The starting design was a nanobody modelled against a GNAT family protein from Micrococcaceae, with its CDR3 lying along a target strand and its other loops against a helix. All structures and binding outcomes here were computed, and none came from an assay.

Target sequence: MEVLHAATRHVFTSMQQVDRFEGQTREDNIAMRRTFLKCGWVKEAHYREGWPVEGGEPLASVAYAILRRDWETGRTTTFVWEDLVL

Starting nanobody: QVQLQESGGGLEQAGDSLRLSCAASGLTDGISIMGWFRQAPGKEREFVAYIIDSDGDEYYTNSVKGRFTISRDNAKNTVYLQMNSLKPEDTAVYYCARLELRLVGSRVRPEFYWGQGTQVTVSS

In silico complex, binder last:
Amino acid sequence: MEVLHAATRHVFTSMQQVDRFEGQTREDNIAMRRTFLKCGWVKEAHYREGWPVEGGEPLASVAYAILRRDWETGRTTTFVWEDLVL
Amino acid sequence: QVQLQESGGGLEQAGDSLRLSCAASGLTDGISIMGWFRQAPGKEREFVAYIIDSDGDEYYTNSVKGRFTISRDNAKNTVYLQMNSLKPEDTAVYYCARLELRLVGSRVRPEFYWGQGTQVTVSS
Repeated sequence: MEVLHAATRHVFTSMQQVDRFEGQTREDNIAMRRTFLKCGWVKEAHYREGWPVEGGEPLASVAYAILRRDWETGRTTTFVWEDLVL
Repeated sequence: QVQLQESGGGLEQAGDSLRLSCAASGLTDGISIMGWFRQAPGKEREFVAYIIDSDGDEYYTNSVKGRFTISRDNAKNTVYLQMNSLKPEDTAVYYCARLELRLVGSRVRPEFYWGQGTQVTVSS
């Protein structure tokens, strides 16, 4: 938690070319997902069967990111999860 | 291929001191954060301390503030945890951890690496 928060600060203050800091975790890694959220990261993707599991059914990978603009402003750039209806 | 090797664990009496070492190899250029986590019997792994390689900033969990000190020797790629005023509650397996920040274009991805752990036992 504090480590990811410190890493986020460092990335945006020391790596000026970087516009997004992103990570993925397995869908059942609740602790890591909560850590992303507590650090202000936003869930952006759910990759069905995106995480192979040796000897078992694959699990989803979930992706989180924080944007430079949101980190600098303290706001959250929003998006709409609902997709086009066919 | 980041590899982390802890050393320095052992049996101590309450009030004594112990110094853990974590030597890192296989490192990449760039920004990293190194730290220590611990896992007591029957408990979840918990954060202890970290240090940011680029500026040396240190952070500690509340239960070890004032007693534990994290430091580094960049020439040896080694991070230390000086544990003073040990308490029986400090008994745990201590794991070295490293977070590397991977730059891909205009994006950064975190990668976590763990050591095998070293046992610290504090008797009253």

Numbering runs sequentially along each chain rather than following an antibody scheme. In CDR3, Ser106 and Val108 made backbone hydrogen bonds along the target's Asp19, Arg20 and Glu22, while Leu101 and Pro110 rested on its Phe21. On the helix, the binder's Ile33 met Ala7 and its Ser54 hydrogen-bonded to His10. Each variant was built from and compared with the template, meaning the best design up to that point.

## Variant 1: positions 52 and 112

With tyrosine in place of both Ile52 and Phe112, the binder was predicted to bind worse. Ile52 in CDR2 had only grazed the target's Ala6 and His10, and Phe112 in CDR3 its Met32. The variant could not be placed reliably, so contacts offered no explanation.

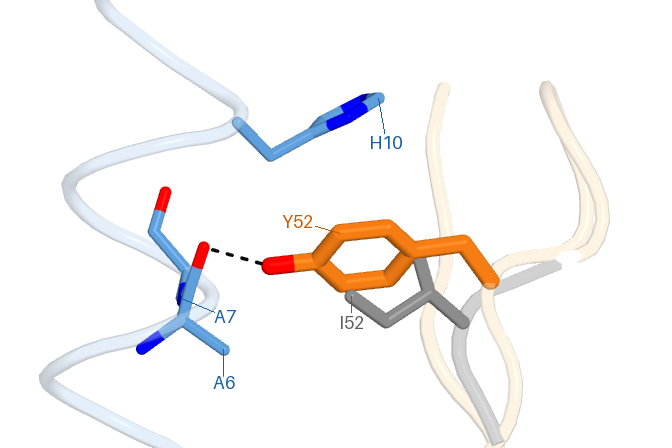
Tyrosine in place of Ile52 near target Ala6, Ala7 and His10, with the old side chain gray, the new one orange and target residues blue. Here and below, any dashes link polar atoms that lie close in one sampled model; the text counts only contacts that most of the models share.

## Variant 2: positions 33 and 106

Tyrosine in place of Ile33 and glycine in place of Ser106 rendered the binder less potent in the prediction. No dependable pose emerged. A large ring could have crowded the target's Ala7, or glycine could have loosened the backbone pairing with its Asp19 and Arg20.

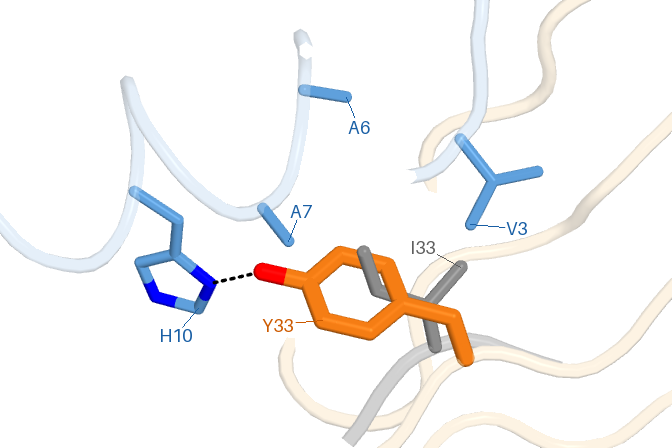
Tyrosine in place of Ile33, beside target Val3, Ala7 and His10.

## Variant 3: positions 107 and 109

Next came leucine in place of Arg107 and lysine in place of Arg109, and predicted affinity worsened. Both CDR3 arginines had formed salt bridges with the target's Glu22. The new pose was uncertain, but leucine cannot pair with a carboxylate, which may have contributed.

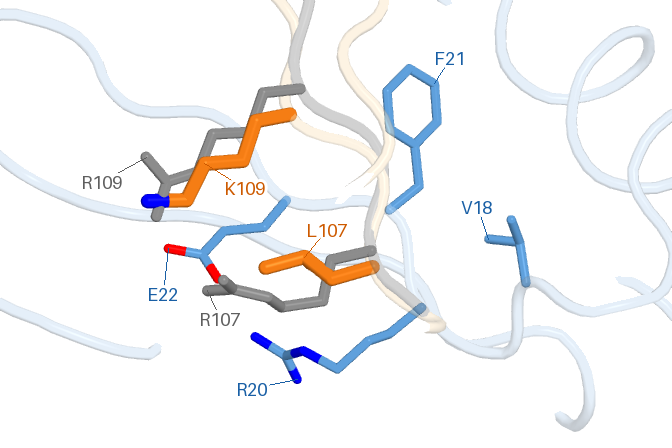
Leucine and lysine in place of Arg107 and Arg109, near target Arg20 and Glu22.

## Variant 4: positions 30 and 106

For serine in place of Gly30 and arginine in place of Ser106, computed binding was sharply up. Arg106 kept the backbone bond to the target's Asp19, though not to Arg20. It also lay against Asp19, formed a salt bridge with it and hydrogen-bonded to the target's Gln17 backbone. Position 30 made no lasting contact, so arginine seemed the likelier cause, although it was not tested alone. Both mutations entered the template.

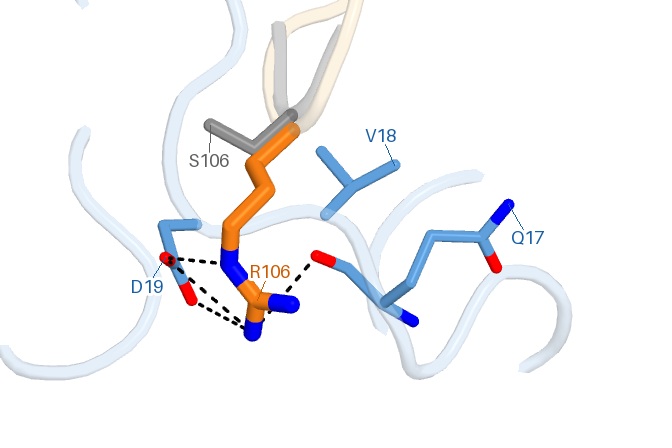
Arginine in place of Ser106, beside target Gln17, Val18 and Asp19.

## Variant 5: positions 101 and 108

Modelling phenylalanine in place of Leu101 and arginine in place of Val108 suggested far poorer binding. Val108 had nestled among the target's Val11, Met15, Val18 and Phe21, with Leu101 also against Phe21. No reliable pose was found; extra bulk and a charge probably suited this hydrophobic patch badly.

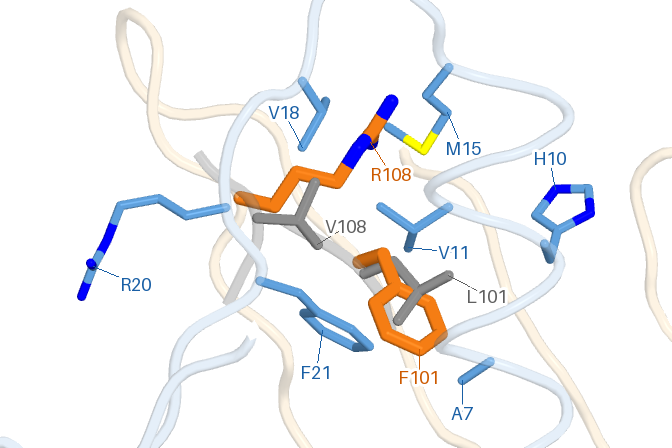
Arginine in place of Val108 and phenylalanine in place of Leu101, overlaid on the earlier pose near target Val11, Val18 and Phe21.

## Variant 6: position 101

With isoleucine in place of Leu101, the binder was expected to bind much worse. Leucine's fit against the target's Phe21 gave way to an uncertain pose. The two residues are isomers, so shape apparently mattered, with isoleucine branching closer to the backbone.

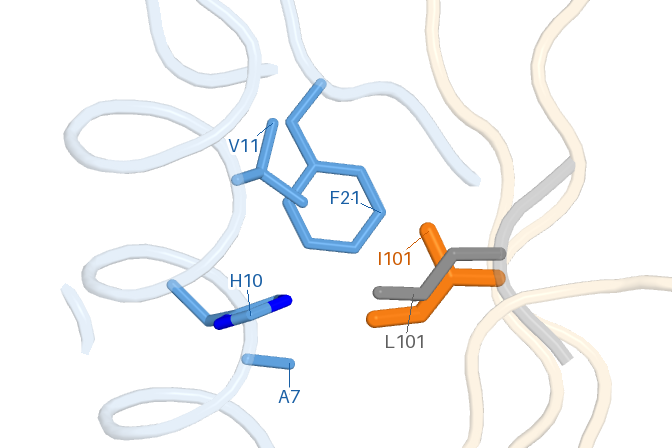
Isoleucine in place of Leu101, near target Val11 and Phe21.

## Variant 7: positions 106 and 107

Isoleucine in place of Arg106 and methionine in place of Arg107 made the binder far less potent in the model. Neither could supply the old salt bridges to the target's Asp19 and Glu22. Without a trustworthy pose, the share of each mutation remained unclear.

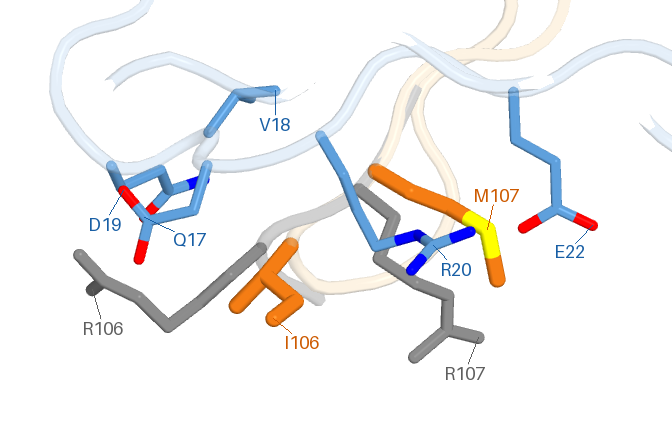
Isoleucine and methionine in place of Arg106 and Arg107, near target Asp19, Arg20 and Glu22.

## Variant 8: positions 33 and 54

This variant had glutamine in place of Ile33 and glycine in place of Ser54, and predicted affinity fell. Gln33 still met the target's Ala7, but Gly54 had no side chain to hydrogen-bond to its His10. That loss may have outweighed new packing by the binder's Phe47 and Tyr59 along the helix.

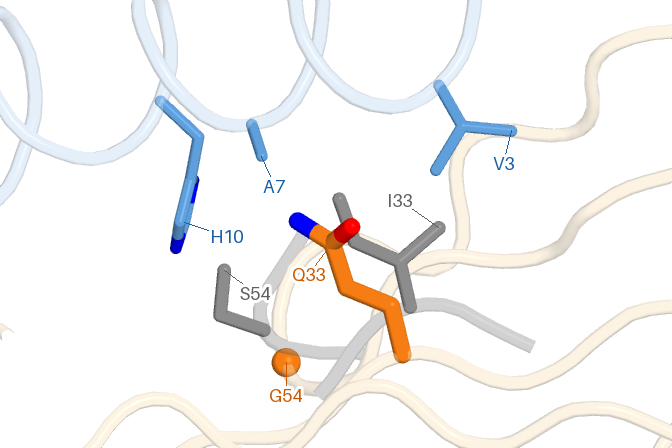
Glutamine in place of Ile33 and glycine in place of Ser54, near target Ala7 and His10.

## Variant 9: position 106

The call for tyrosine in place of Arg106 was that predicted binding was far down. Tyr106 made backbone bonds to the target's Asp19 and Arg20, much as serine had, but lost the salt bridge, the packing on Asp19 and the bond to Gln17. A rigid ring apparently could not engage this loop as a flexible chain did.

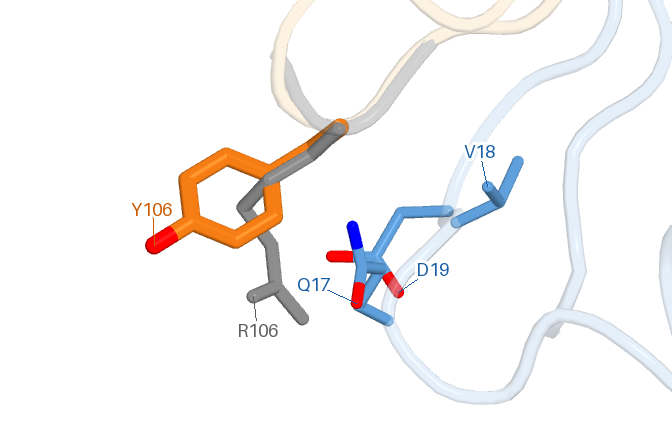
Tyrosine in place of Arg106, beside target Gln17, Val18 and Asp19.

## Variant 10: position 110

Calculations on leucine in place of Pro110 pointed to better binding. Proline had rested on the target's Phe21 and Gly23. Leucine kept Phe21, reached the target's Phe36 and made a backbone hydrogen bond with its Glu22, plausibly using the amide hydrogen that proline lacks. Although Leu103 and Val108 came away from the target's Met15, and Arg106 packed less on Asp19, this became the template.

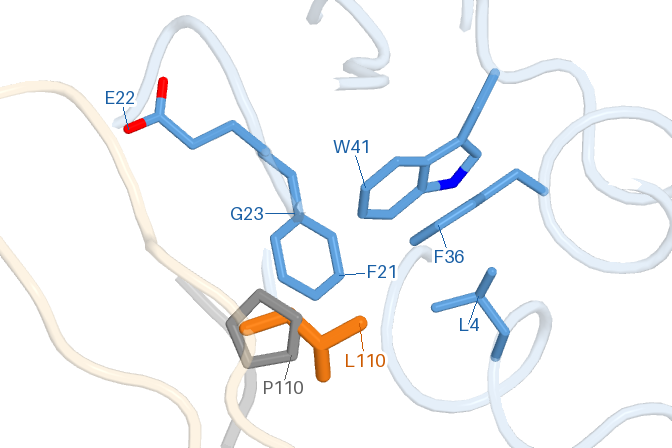
Leucine in place of Pro110, near target Phe21, Glu22 and Phe36.

## Variant 11: position 109

With valine in place of Arg109, the binder was predicted to bind about the same. Simple packing replaced a salt bridge to the target's Glu22, suggesting that this charge was dispensable with Arg107 still present. The template kept its arginine.

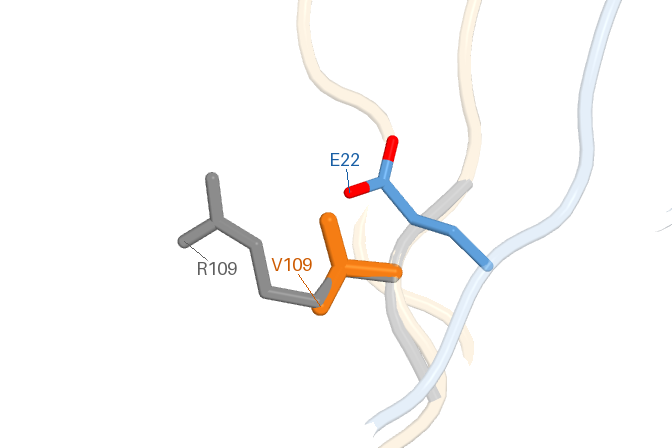
Valine in place of Arg109, beside target Glu22.

## Variant 12: positions 101 and 108

Lysine in place of Leu101 and threonine in place of Val108 left the modelled binder much less potent. Its position could not be settled. Both mutations brought polar groups to a site that had met the target's Val11, Val18 and Phe21, where shedding water would probably be costly.

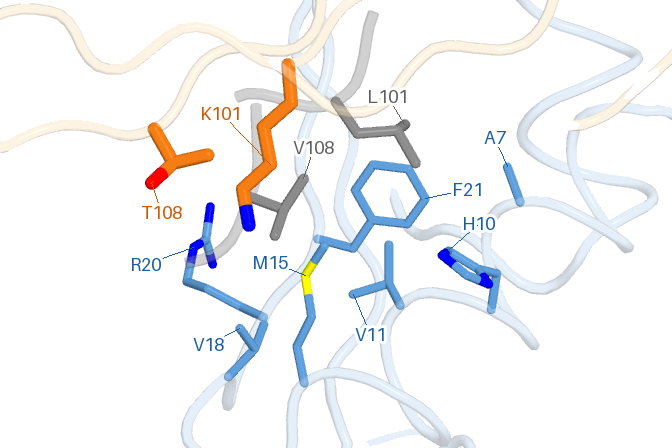
Threonine in place of Val108 and lysine in place of Leu101, overlaid on the earlier pose near target Val11, Val18 and Phe21.

## Variant 13: positions 31 and 33

Here serine went in place of Ile31 and valine in place of Ile33, and predicted affinity was roughly maintained. Ser31 only brushed the target's Met15, and Val33 its Val3 and Ala7. Close CDR1 packing therefore seemed to add little. The template stayed unchanged.

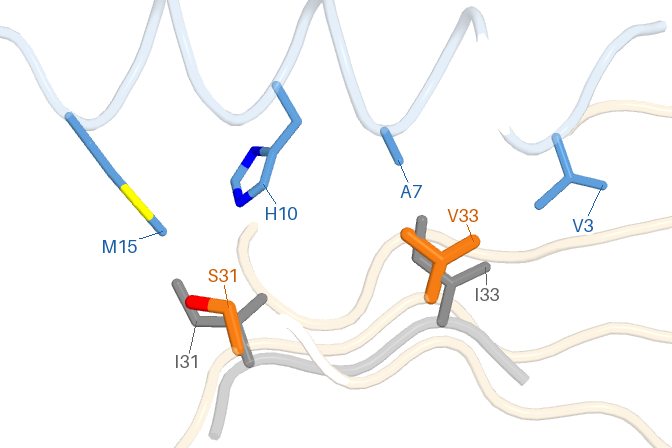
Valine in place of Ile33 and serine in place of Ile31, near target Ala7 and Met15.

## Variant 14: positions 33 and 109

For glycine in place of Ile33 and lysine in place of Arg109, computed binding was down. Gly33 lost the target's Ala7, and Lys109 lay against its Glu22 without a salt bridge. Nearby, Tyr50 left the target's Ala6 and Ser54 lost its bond to His10, though Ile31 and Tyr59 gained helix contacts. Since valine had been tolerated at 109, glycine was the stronger suspect.

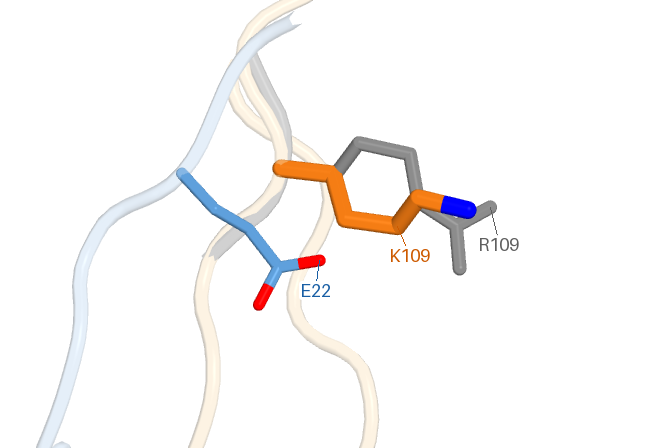
Lysine in place of Arg109, beside target Glu22.

## Variant 15: positions 50 and 106

Modelling leucine in place of both Tyr50 and Arg106 suggested essentially unchanged binding. Leu50 in CDR2 held the target's Val3 but not Ala6. Leu106 kept the backbone bond to the target's Asp19 and traded the salt bridge for packing on its Gln17. Charge at 106 thus looked replaceable by a suitable fit, unless the mutations offset each other. Neither was kept.

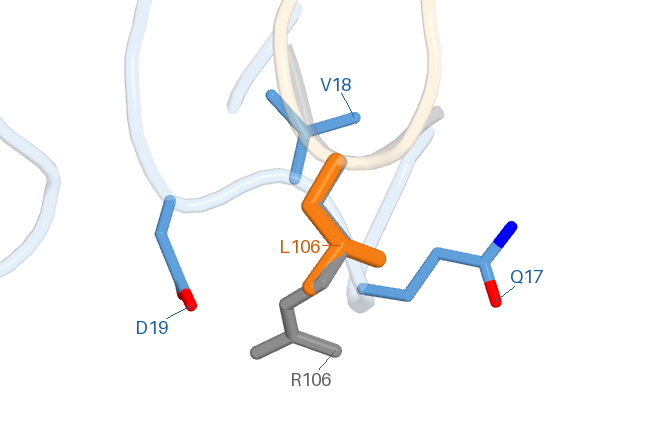
Leucine in place of Arg106, beside target Gln17, Val18 and Asp19.

## Variant 16: position 102

With threonine in place of Arg102, the binder was expected to bind much as before. Neither residue at this CDR3 position held on to the target. Arg109 lost its salt bridge to the target's Glu22, again at no evident cost. The template was retained.

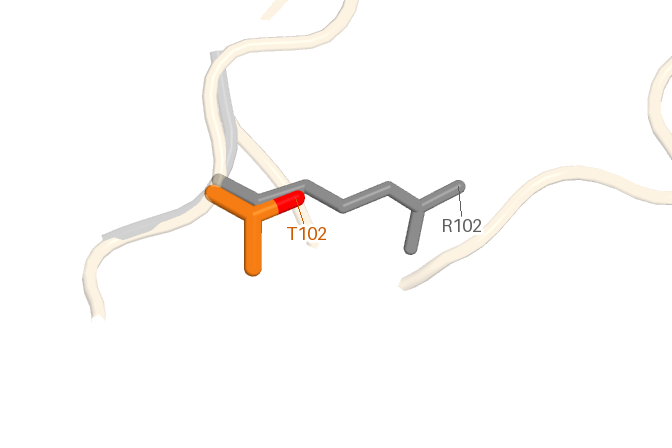
Threonine in place of Arg102, with no target residue close enough to draw.

## Variant 17: positions 101 and 107

Isoleucine in place of Leu101 and histidine in place of Arg107 rendered the binder far less potent by prediction. His107 stayed against the target's Arg20 but lost the Glu22 salt bridge. Ile101 touched the target's Val11 and Phe21, yet it had already fared badly alone, so histidine's contribution was uncertain.

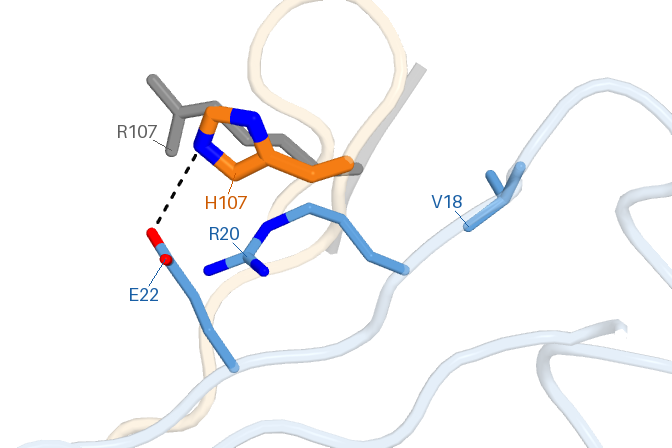
Histidine in place of Arg107, near target Val18, Arg20 and Glu22.

## Variant 18: positions 54 and 58

With aspartate in place of Ser54 and isoleucine in place of Glu58, predicted affinity improved. Asp54 kept the hydrogen bond to the target's His10 and also packed against it; a carboxylate is a good partner for a histidine ring. Position 58 made no lasting contact, though an indirect effect remained possible. Both were carried forward.

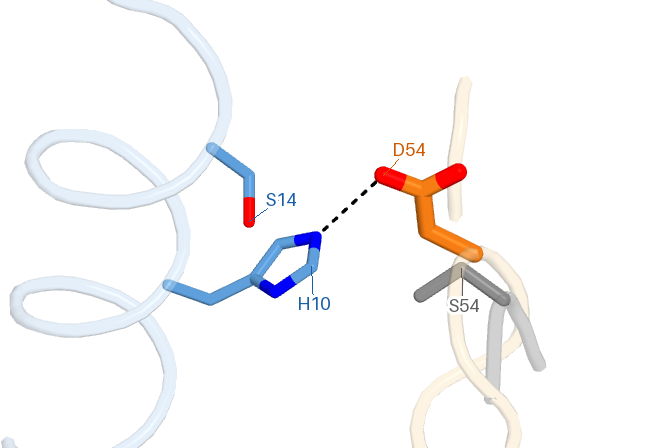
Aspartate in place of Ser54, near target His10 and Ser14.

## Variant 19: positions 111 and 112

For serine in place of Glu111 and isoleucine in place of Phe112, computed binding was up. Ile112 rested on the target's Met32 as phenylalanine had, and position 111 stayed out of steady contact, so contacts did not explain the gain. Both were kept.

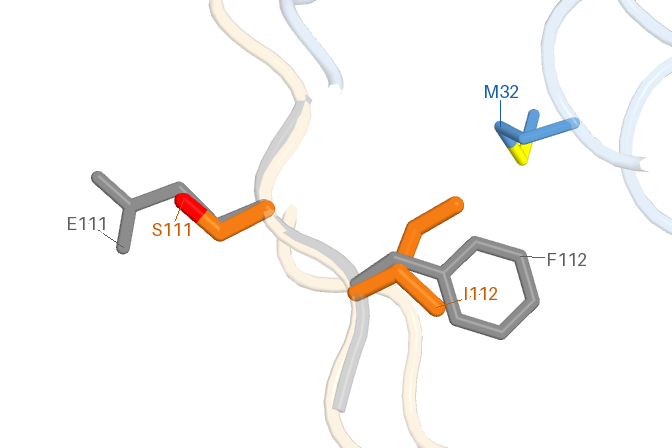
Isoleucine in place of Phe112 and serine in place of Glu111, near target Met32.

## What the predictions favored

Variant 19 was the best overall, with a confidently modelled interface and far better predicted binding than the start. It carried Ser30, Asp54, Ile58, Arg106, Leu110, Ser111 and Ile112.

Final nanobody: QVQLQESGGGLEQAGDSLRLSCAASGLTDSISIMGWFRQAPGKEREFVAYIIDDDGDIYYTNSVKGRFTISRDNAKNTVYLQMNSLKPEDTAVYYCARLELRLVGRRVRLSIYWGQGTQVTVSS

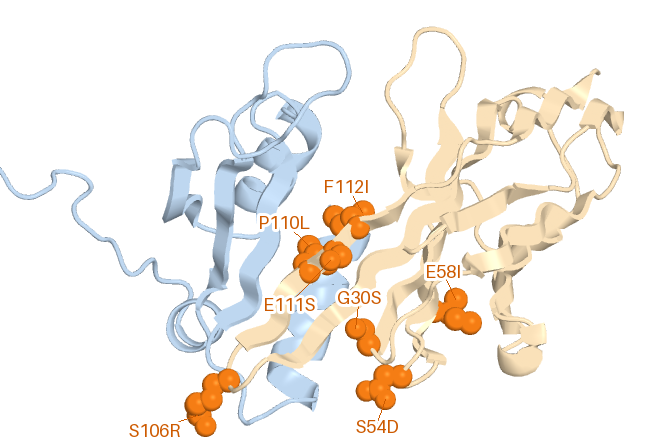
The final complex, with the target pale blue, the binder pale orange and the changed side chains as orange spheres.

The predictions favored a CDR3 that paired its backbone with the target's Asp19, Arg20 and Glu22 and set aliphatic side chains around its Phe21: leucine at 101, valine at 108 and leucine at 110. Arginine suited 106, where leucine also seemed tolerable, and every variant that replaced Arg107 fared worse, though always alongside another mutation. On the helix, the models favored a hydrogen-bond partner for the target's His10, such as Asp54, and a medium-sized hydrophobic residue at 33. Positions 31, 102 and 109 appeared more forgiving.

The clearest things to avoid were isoleucine at 101 and tyrosine at 106. Paired mutations also argued against glycine at 33 or 54, and against bulky, polar or charged residues at 101 and 108.